Reading a nanobody interface with an Xre/MbcA/ParS-like antitoxin

The target, an antitoxin Xre/MbcA/ParS-like toxin-binding domain-containing protein from Microvirga, is represented by this sequence: MSETFTPYTKTHTDLLLEKAIIHLDSQINGLRSLKGSGPEIAAVIGKAHEVFGDLGALWLVRHNQVLQSVPLDIILQGKMDRVLQLLSQIEYGVYI

The starting binder is a 124-residue nanobody, numbered sequentially along its chain: QVQLVESGGGSVQAGGSLRLSCAASGSLSDFKLLAWFRQAPGKGREGVAVIGRRINYADAVKGRFTISQDNAKNTLYLQMNSLKPEDTAMYYCAASKFYPFYIGKVYPEDMDYWGQGTQVTVSS

Backbone model:
Amino acid sequence: MSETFTPYTKTHTDLLLEKAIIHLDSQINGLRSLKGSGPEIAAVIGKAHEVFGDLGALWLVRHNQVLQSVPLDIILQGKMDRVLQLLSQIEYGVYI
Amino acid sequence: QVQLVESGGGSVQAGGSLRLSCAASGSLSDFKLLAWFRQAPGKGREGVAVIGRRINYADAVKGRFTISQDNAKNTLYLQMNSLKPEDTAMYYCAASKFYPFYIGKVYPEDMDYWGQGTQVTVSS
Repeated sequence: MSETFTPYTKTHTDLLLEKAIIHLDSQINGLRSLKGSGPEIAAVIGKAHEVFGDLGALWLVRHNQVLQSVPLDIILQGKMDRVLQLLSQIEYGVYI
Repeated sequence: QVQLVESGGGSVQAGGSLRLSCAASGSLSDFKLLAWFRQAPGKGREGVAVIGRRINYADAVKGRFTISQDNAKNTLYLQMNSLKPEDTAMYYCAASKFYPFYIGKVYPEDMDYWGQGTQVTVSS
């Protein structure tokens, strides 16, 4: 006799969806907070666009494993150079 | 909109050389990543060489293969020297206009444009 387990219940799957929605809402709010930014932040947004394309600003508002933080939060802490250095590391660190 | 077409594949004895070409219908300078991948029968597509800010090669081909580009001709090249039977594969050129969100290895899924491939067969 073999047993196969673990359909999620409907209530549990709704909770999983709510967690994903909350993460997306946080990213949307981060993007909105970038609107009207001064020239230094605008330059970082431009660099992210250059490196990643039209959705490059998403990179700025998503948690980054190397930074152990959201890049925008690092910028707001006055550590923009770390974010710019990481962008350079992405461009120069490509291997195959 | 961009088309990539490989040529230069064929059969060669071990120790021989081939040069692959990849003609692009648009400007190669529009791409951030230009690469060659290969796929042997029954295996997944694996990276061979990439041009980004720097040129990098898979370990298996270092010192034997050279990737280059001629932007005036919109052509990407792969010079393959000292060929071995294990280099037998379908070779694909690939390109992407942007970098992935992460540092590290470029995978086939990161590439936006692909050629249809050219066969390289190396007999012992």

The site combines the target's C-terminal residues, Leu86 to Ile96, with a patch around its Val51, Phe52 and Trp59. The nanobody's CDR3 loop spans both, while CDR1, CDR2 and framework Phe37 add further contacts. All structures and outcomes here are computed rather than measured, with binding predicted from how a model scores the interface. Every mutation is in the nanobody, and each variant is built on and compared with the current lead, initially the starting design.

Phe98Leu/Phe101Ile is predicted to be severely damaging. In CDR3, Phe98 lies against target Val51, Phe52 and Gly53, while Phe101 packs on target Phe52, Leu58, Trp59 and Arg62 and hydrogen-bonds to that tryptophan through its backbone. The variant has no reliable pose. Smaller aliphatic groups may cover this surface poorly, but neither mutation can be blamed individually.

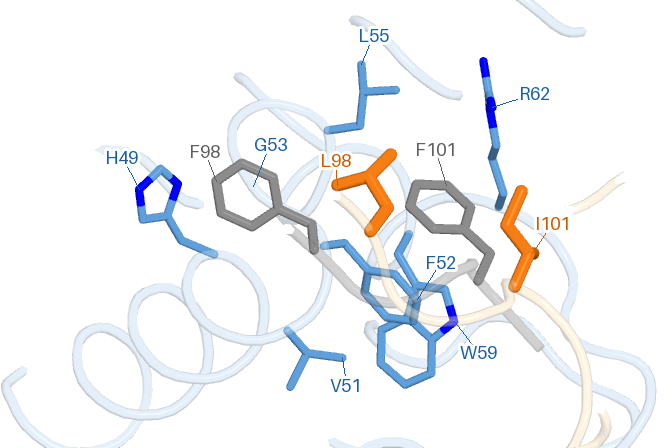
Phe98Leu and Phe101Ile near target Val51, Phe52, Trp59 and Arg62, with old side chains gray, new ones orange and target residues blue. These views use one predicted model apiece and draw its polar contacts as dashes; the text follows the consensus of the predictions, so the two can differ.

Tyr102Ile/Gly104Tyr is far inferior by the score. Tyr102 only grazes target Ile90, but Gly104, also in CDR3, forms a main-chain hydrogen bond with target Tyr95. The model cannot place the variant with confidence. Glycine allows close backbone approach, so a ring at 104 could obstruct the pairing, though the change at 102 may contribute.

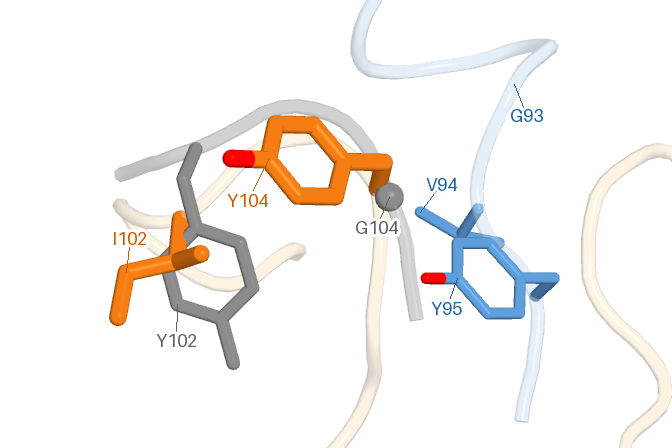
Tyr102Ile and Gly104Tyr with target Gly93, Val94 and Tyr95.

Arg54Tyr is predicted to bind more weakly. Both the arginine and its replacement pack from CDR2 against target Tyr92, so the contacts do not explain the decline. A flexible, positively charged chain may suit this spot better than a ring.

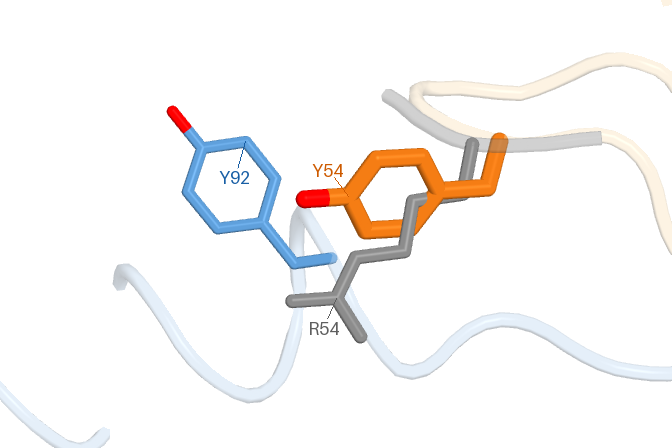
Arg54Tyr beside target Tyr92.

With Asn56Phe/Val106Trp, predicted binding is much weaker. Asn56 in CDR2 hydrogen-bonds to the backbone of target Val94 and rests on target Tyr95; Val106 in CDR3 packs on that valine and pairs with the tyrosine's backbone. No dependable pose emerges. Phenylalanine lacks asparagine's hydrogen-bonding amide, and tryptophan may crowd the target's tail; either could be responsible.

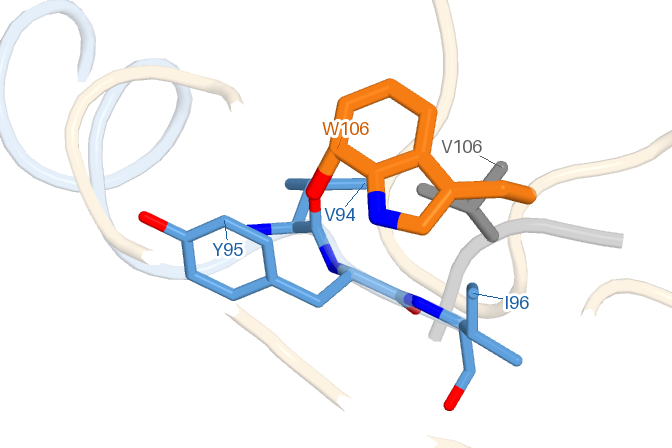
Val106Trp with target Val94, Tyr95 and Ile96.

Pro100Arg/Lys105Glu is predicted to be highly damaging. Within CDR3, Pro100 brushes target Phe52 and Ile90, and Lys105 lies along target Tyr95 and Ile96. The variant's placement is uncertain. Removing proline could loosen the loop, while glutamate shortens the chain at 105 and reverses its charge.

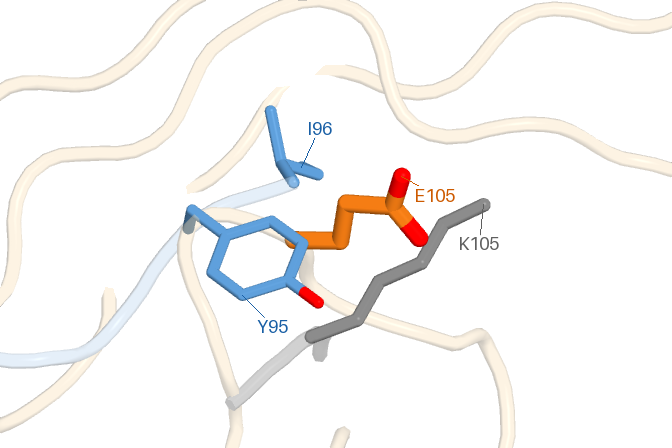
Lys105Glu, overlaid on the earlier design's pose, near target Tyr95 and Ile96.

Ala58Ser is predicted to be tolerated, with essentially no change. Either residue makes only glancing contact from CDR2 with target Ile96, so the added hydroxyl probably has little to disturb. The current lead stays.

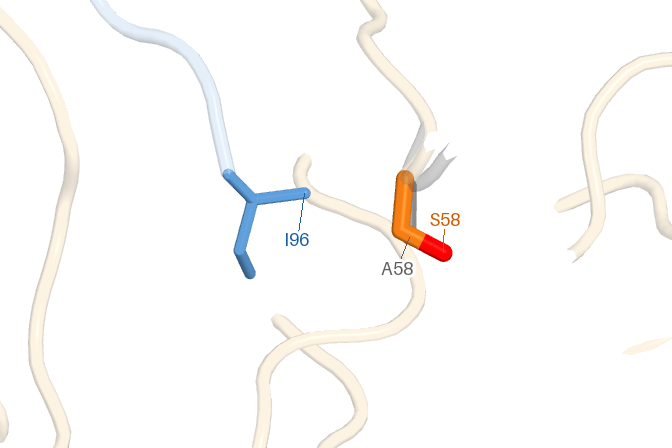
Ala58Ser near target Ile96.

The score rates Lys32Leu/Ile103Arg as greatly inferior. Lys32 in CDR1 forms a salt bridge with target Glu50, and Ile103 in CDR3 packs against target Leu86, Gln89 and Ile90. No convincing pose is found. The pair removes a complementary charge and puts another on a largely nonpolar patch, both plausible costs.

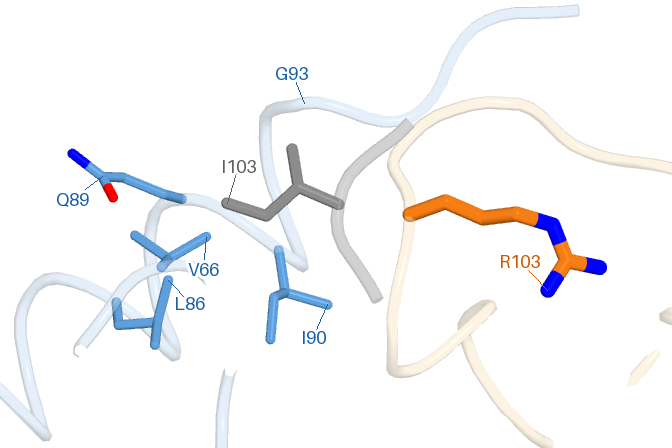
Ile103Arg, superimposed on the earlier pose, with target Leu86, Gln89 and Ile90.

Tyr99Lys alone is predicted to bind far more weakly. Tyr99 in CDR3 shares a backbone hydrogen bond with target Val51 and packs on target Val51, Glu91 and Val94, linking both parts of the site. With lysine, the model settles on no trustworthy arrangement. A slender charged chain probably cannot replace a ring between these valines, even with a glutamate nearby.

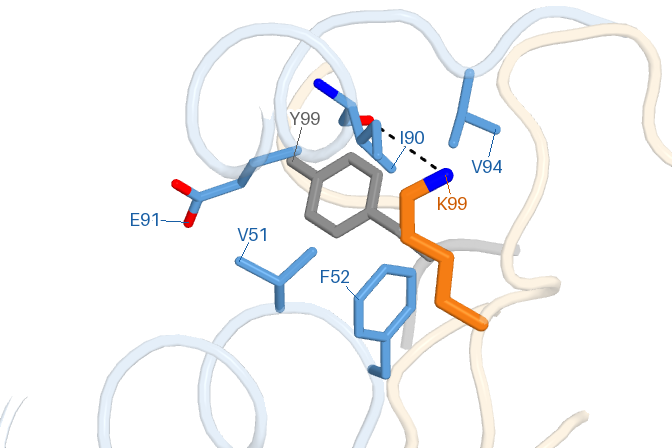
Tyr99Lys among target Val51, Glu91 and Val94.

Arg53Phe/Val106Leu is inferior by the score. Phenylalanine keeps the packing of CDR2's Arg53 on target Glu91 and Tyr92 and removes a like-charge approach to target Lys47, but gives up the salt bridge to Glu91. Leu106 retains valine's contacts. Elsewhere, nanobody Arg54 gains a hydrogen bond to the backbone of target Tyr92, and nanobody Val50 loses touch with target Val94. The missing salt bridge is a likely cost, although leucine may share responsibility.

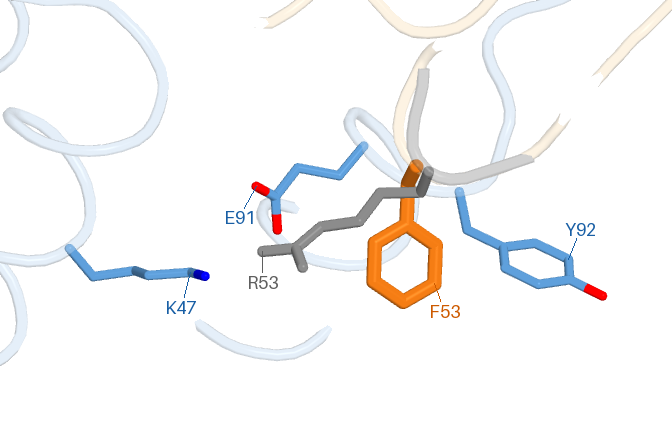
Arg53Phe with target Lys47, Glu91 and Tyr92.

Phe98Gly is predicted to be advantageous and becomes the current lead. Glycine only skims target Val51, Phe52 and Gly53, where the ring had packed, and nanobody Leu33 loses contact with target Val94. Lost contacts do not explain a gain; perhaps glycine relieves crowding or lets CDR3 bend more comfortably. With this ring dispensable, Phe101Ile becomes the likelier suspect in the first variant, though leucine at 98 was never tested alone.

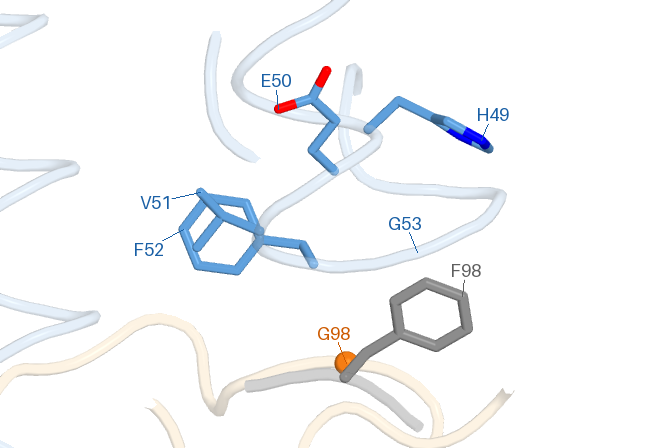
Phe98Gly beside target Val51, Phe52 and Gly53.

Ala35Ser/Ile103Val is about level by the score and is not kept. Position 35 in CDR1 stays at the fringe of target Ile96. The shorter Val103 no longer reaches target Leu86 but still packs on target Gln89 and Ile90, suggesting that a smaller nonpolar group can suffice.

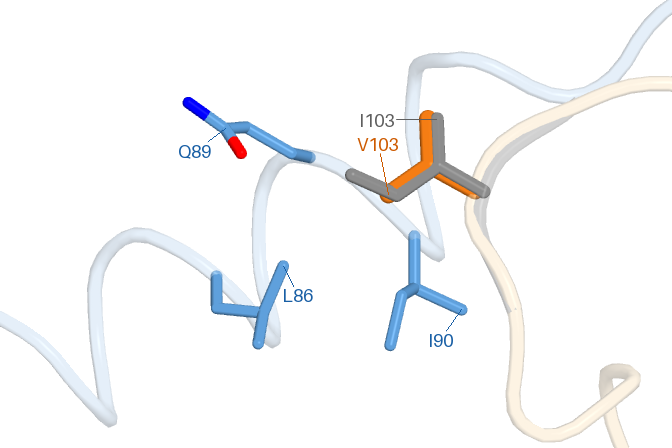
Ile103Val with target Leu86, Gln89 and Ile90.

Tyr99Asp/Pro100Phe is predicted to be very damaging. Tyrosine's packing on target Val51, Glu91 and Val94 and proline's light contacts give way to an unresolved pose. Aspartate would put negative charge near that glutamate and the valines, while phenylalanine removes proline's backbone restraint. Their effects cannot be separated.

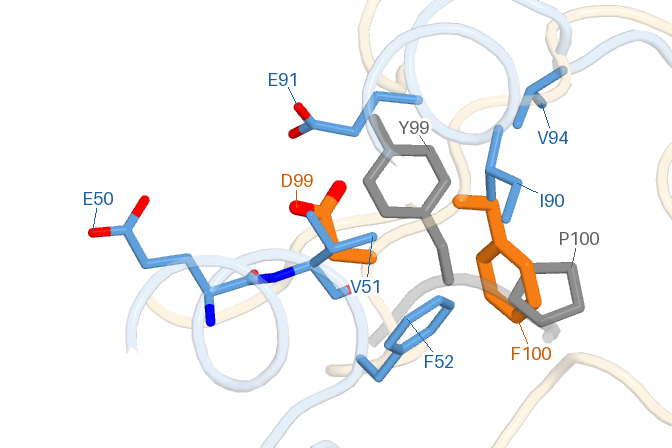
Tyr99Asp and Pro100Phe, laid onto the earlier pose, near target Val51, Phe52, Glu91 and Val94.

Ser96Arg/Tyr99Phe is superior by the score, and both mutations carry forward. Phe99 preserves tyrosine's packing and its backbone bond to target Val51, so those contacts need no hydroxyl. Position 96 in CDR3 has no persistent target contact before or after. Target Val94 regains nanobody Leu33 but loses nanobody Val106. These shifts do not reveal which mutation helps.

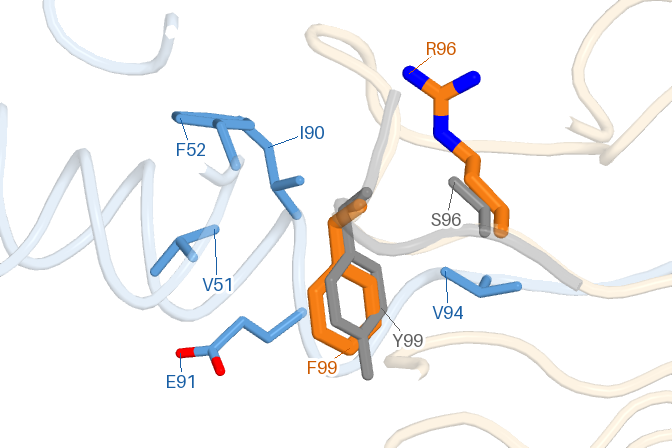
Ser96Arg and Tyr99Phe, with target Val51, Glu91 and Val94 drawn.

Tyr102Trp/Tyr107Gly is predicted to bind more tightly and takes over as the current lead. Tryptophan, like tyrosine, scarcely meets target Ile90, and neither residue at 107 in CDR3 steadily contacts the target. However, nanobody Val50 now packs on target Tyr95, and nanobody Val106 returns to target Val94. The pair may act indirectly, seating the loops better around the target's tail.

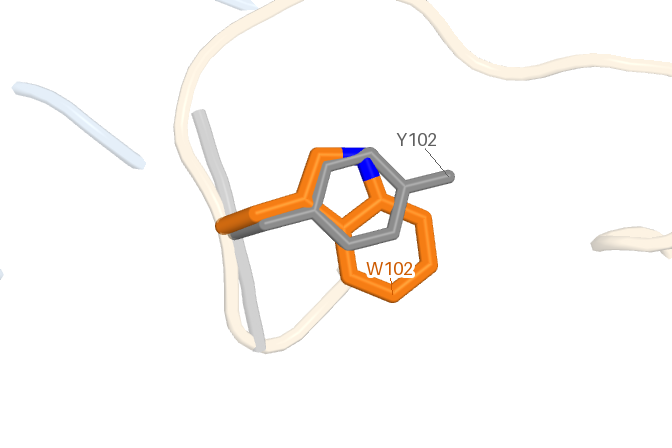
Tyr102Trp, with no target residue close enough to be drawn.

Weaker binding is predicted for Val50Leu/Phe101Trp. Leu50 in CDR2 keeps valine's packing on target Val94, Tyr95 and Ile96. Trp101 adds target Leu58 to the current contacts at that position but loses the backbone hydrogen bond to target Trp59. Nanobody Asn56 also gains a bond to the backbone of target Ile96, and nanobody Ile103 reaches target Gly93. Extra contact need not mean better fit: either larger side chain could displace the loops.

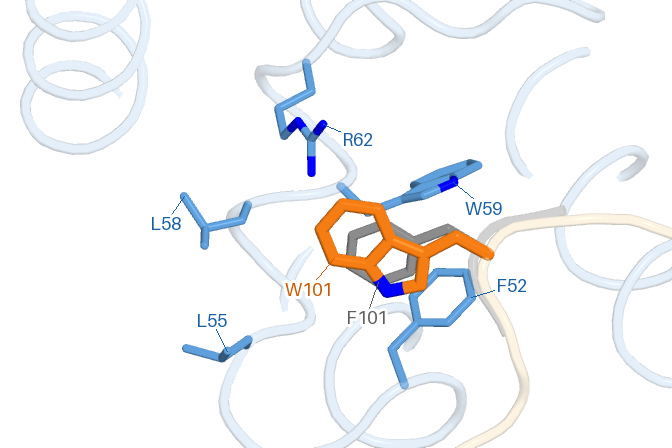
Phe101Trp with target Phe52, Leu58, Trp59 and Arg62.

Arg54Lys is predicted to be neutral, leaving the current lead in place. Lysine packs on target Tyr92 as arginine does. Together with the tyrosine result, this suggests a preference for a long, positively charged chain.

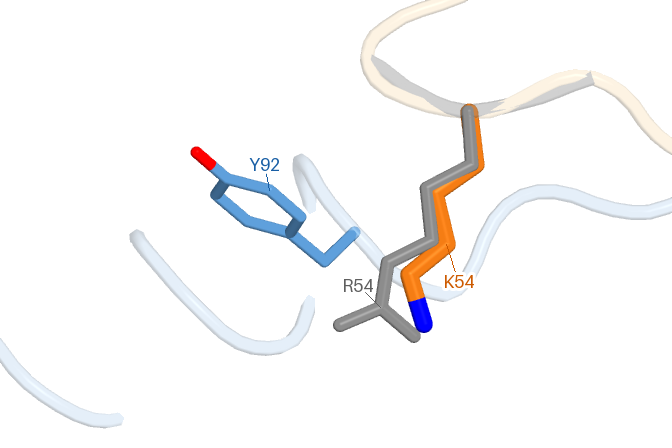
Arg54Lys beside target Tyr92.

Pro100Ile proves far inferior by the score. In the current lead, Pro100 packs on target Val94; with isoleucine, no credible pose is obtained. Since isoleucine is also nonpolar, proline's shape and backbone restraint are probably what matter, which fits both earlier variants that replaced it.

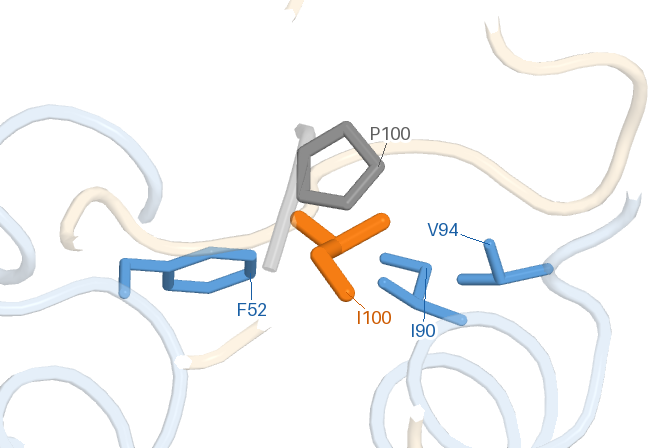
Pro100Ile, placed on the earlier design's pose, near target Phe52, Ile90 and Val94.

Phe99Tyr/Lys105Arg is predicted to be tolerated without gain, and is not adopted. Tyrosine reproduces phenylalanine's contacts, while Arg105 keeps target Tyr95 but loses target Ile96. Either ring appears acceptable at 99, hinting that Ser96Arg contributed to the earlier improvement, though no variant isolates it.

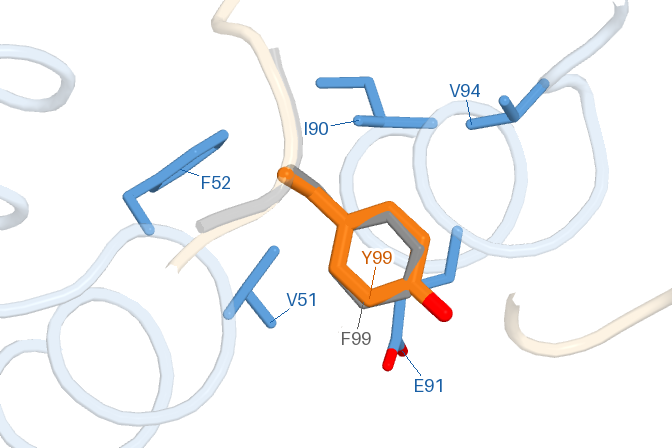
Phe99Tyr among target Val51, Glu91 and Val94.

The best design carries Ser96Arg/Phe98Gly/Tyr99Phe/Tyr102Trp/Tyr107Gly, all in CDR3. It has a confidently modelled interface and is predicted to bind far more tightly than the start. Its sequence is: QVQLVESGGGSVQAGGSLRLSCAASGSLSDFKLLAWFRQAPGKGREGVAVIGRRINYADAVKGRFTISQDNAKNTLYLQMNSLKPEDTAMYYCAARKGFPFWIGKVGPEDMDYWGQGTQVTVSS

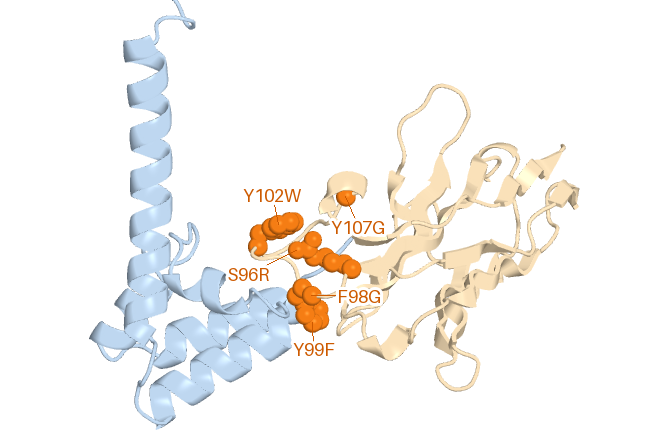
The whole final complex, with the target pale blue, the nanobody pale orange and side chains that differ from the start as orange spheres.

The predictions favor a nanobody that grips the target's tail through its backbone and surrounds it with modest nonpolar groups. Nanobody Asn56, Gly104 and Val106 hydrogen-bond to the main chain of target Gly93 to Tyr95, while nanobody Leu33, Phe37, Val50 and Lys105 pack along target Val94 to Ile96. In CDR3, the clearest preferences are phenylalanine or tyrosine at 99, bridging target Val51 and Val94, proline at 100, and glycine over phenylalanine at 98. Paired mutations more tentatively support Phe101 against target Phe52 and Trp59, and isoleucine or valine at 103 against target Ile90.

The predictions also favor arginine or lysine at nanobody position 54 beside target Tyr92 and, less certainly, nanobody Arg53 opposite target Glu91 and nanobody Lys32 near target Glu50. Nanobody Arg96, Trp102 and Gly107 belong to favored pairs despite little direct contact. The changes to avoid are charge at 99, loss of Pro100, tyrosine at 54 and, on the evidence of paired mutations, charge at 103 or extra bulk where the nanobody meets the target's tail.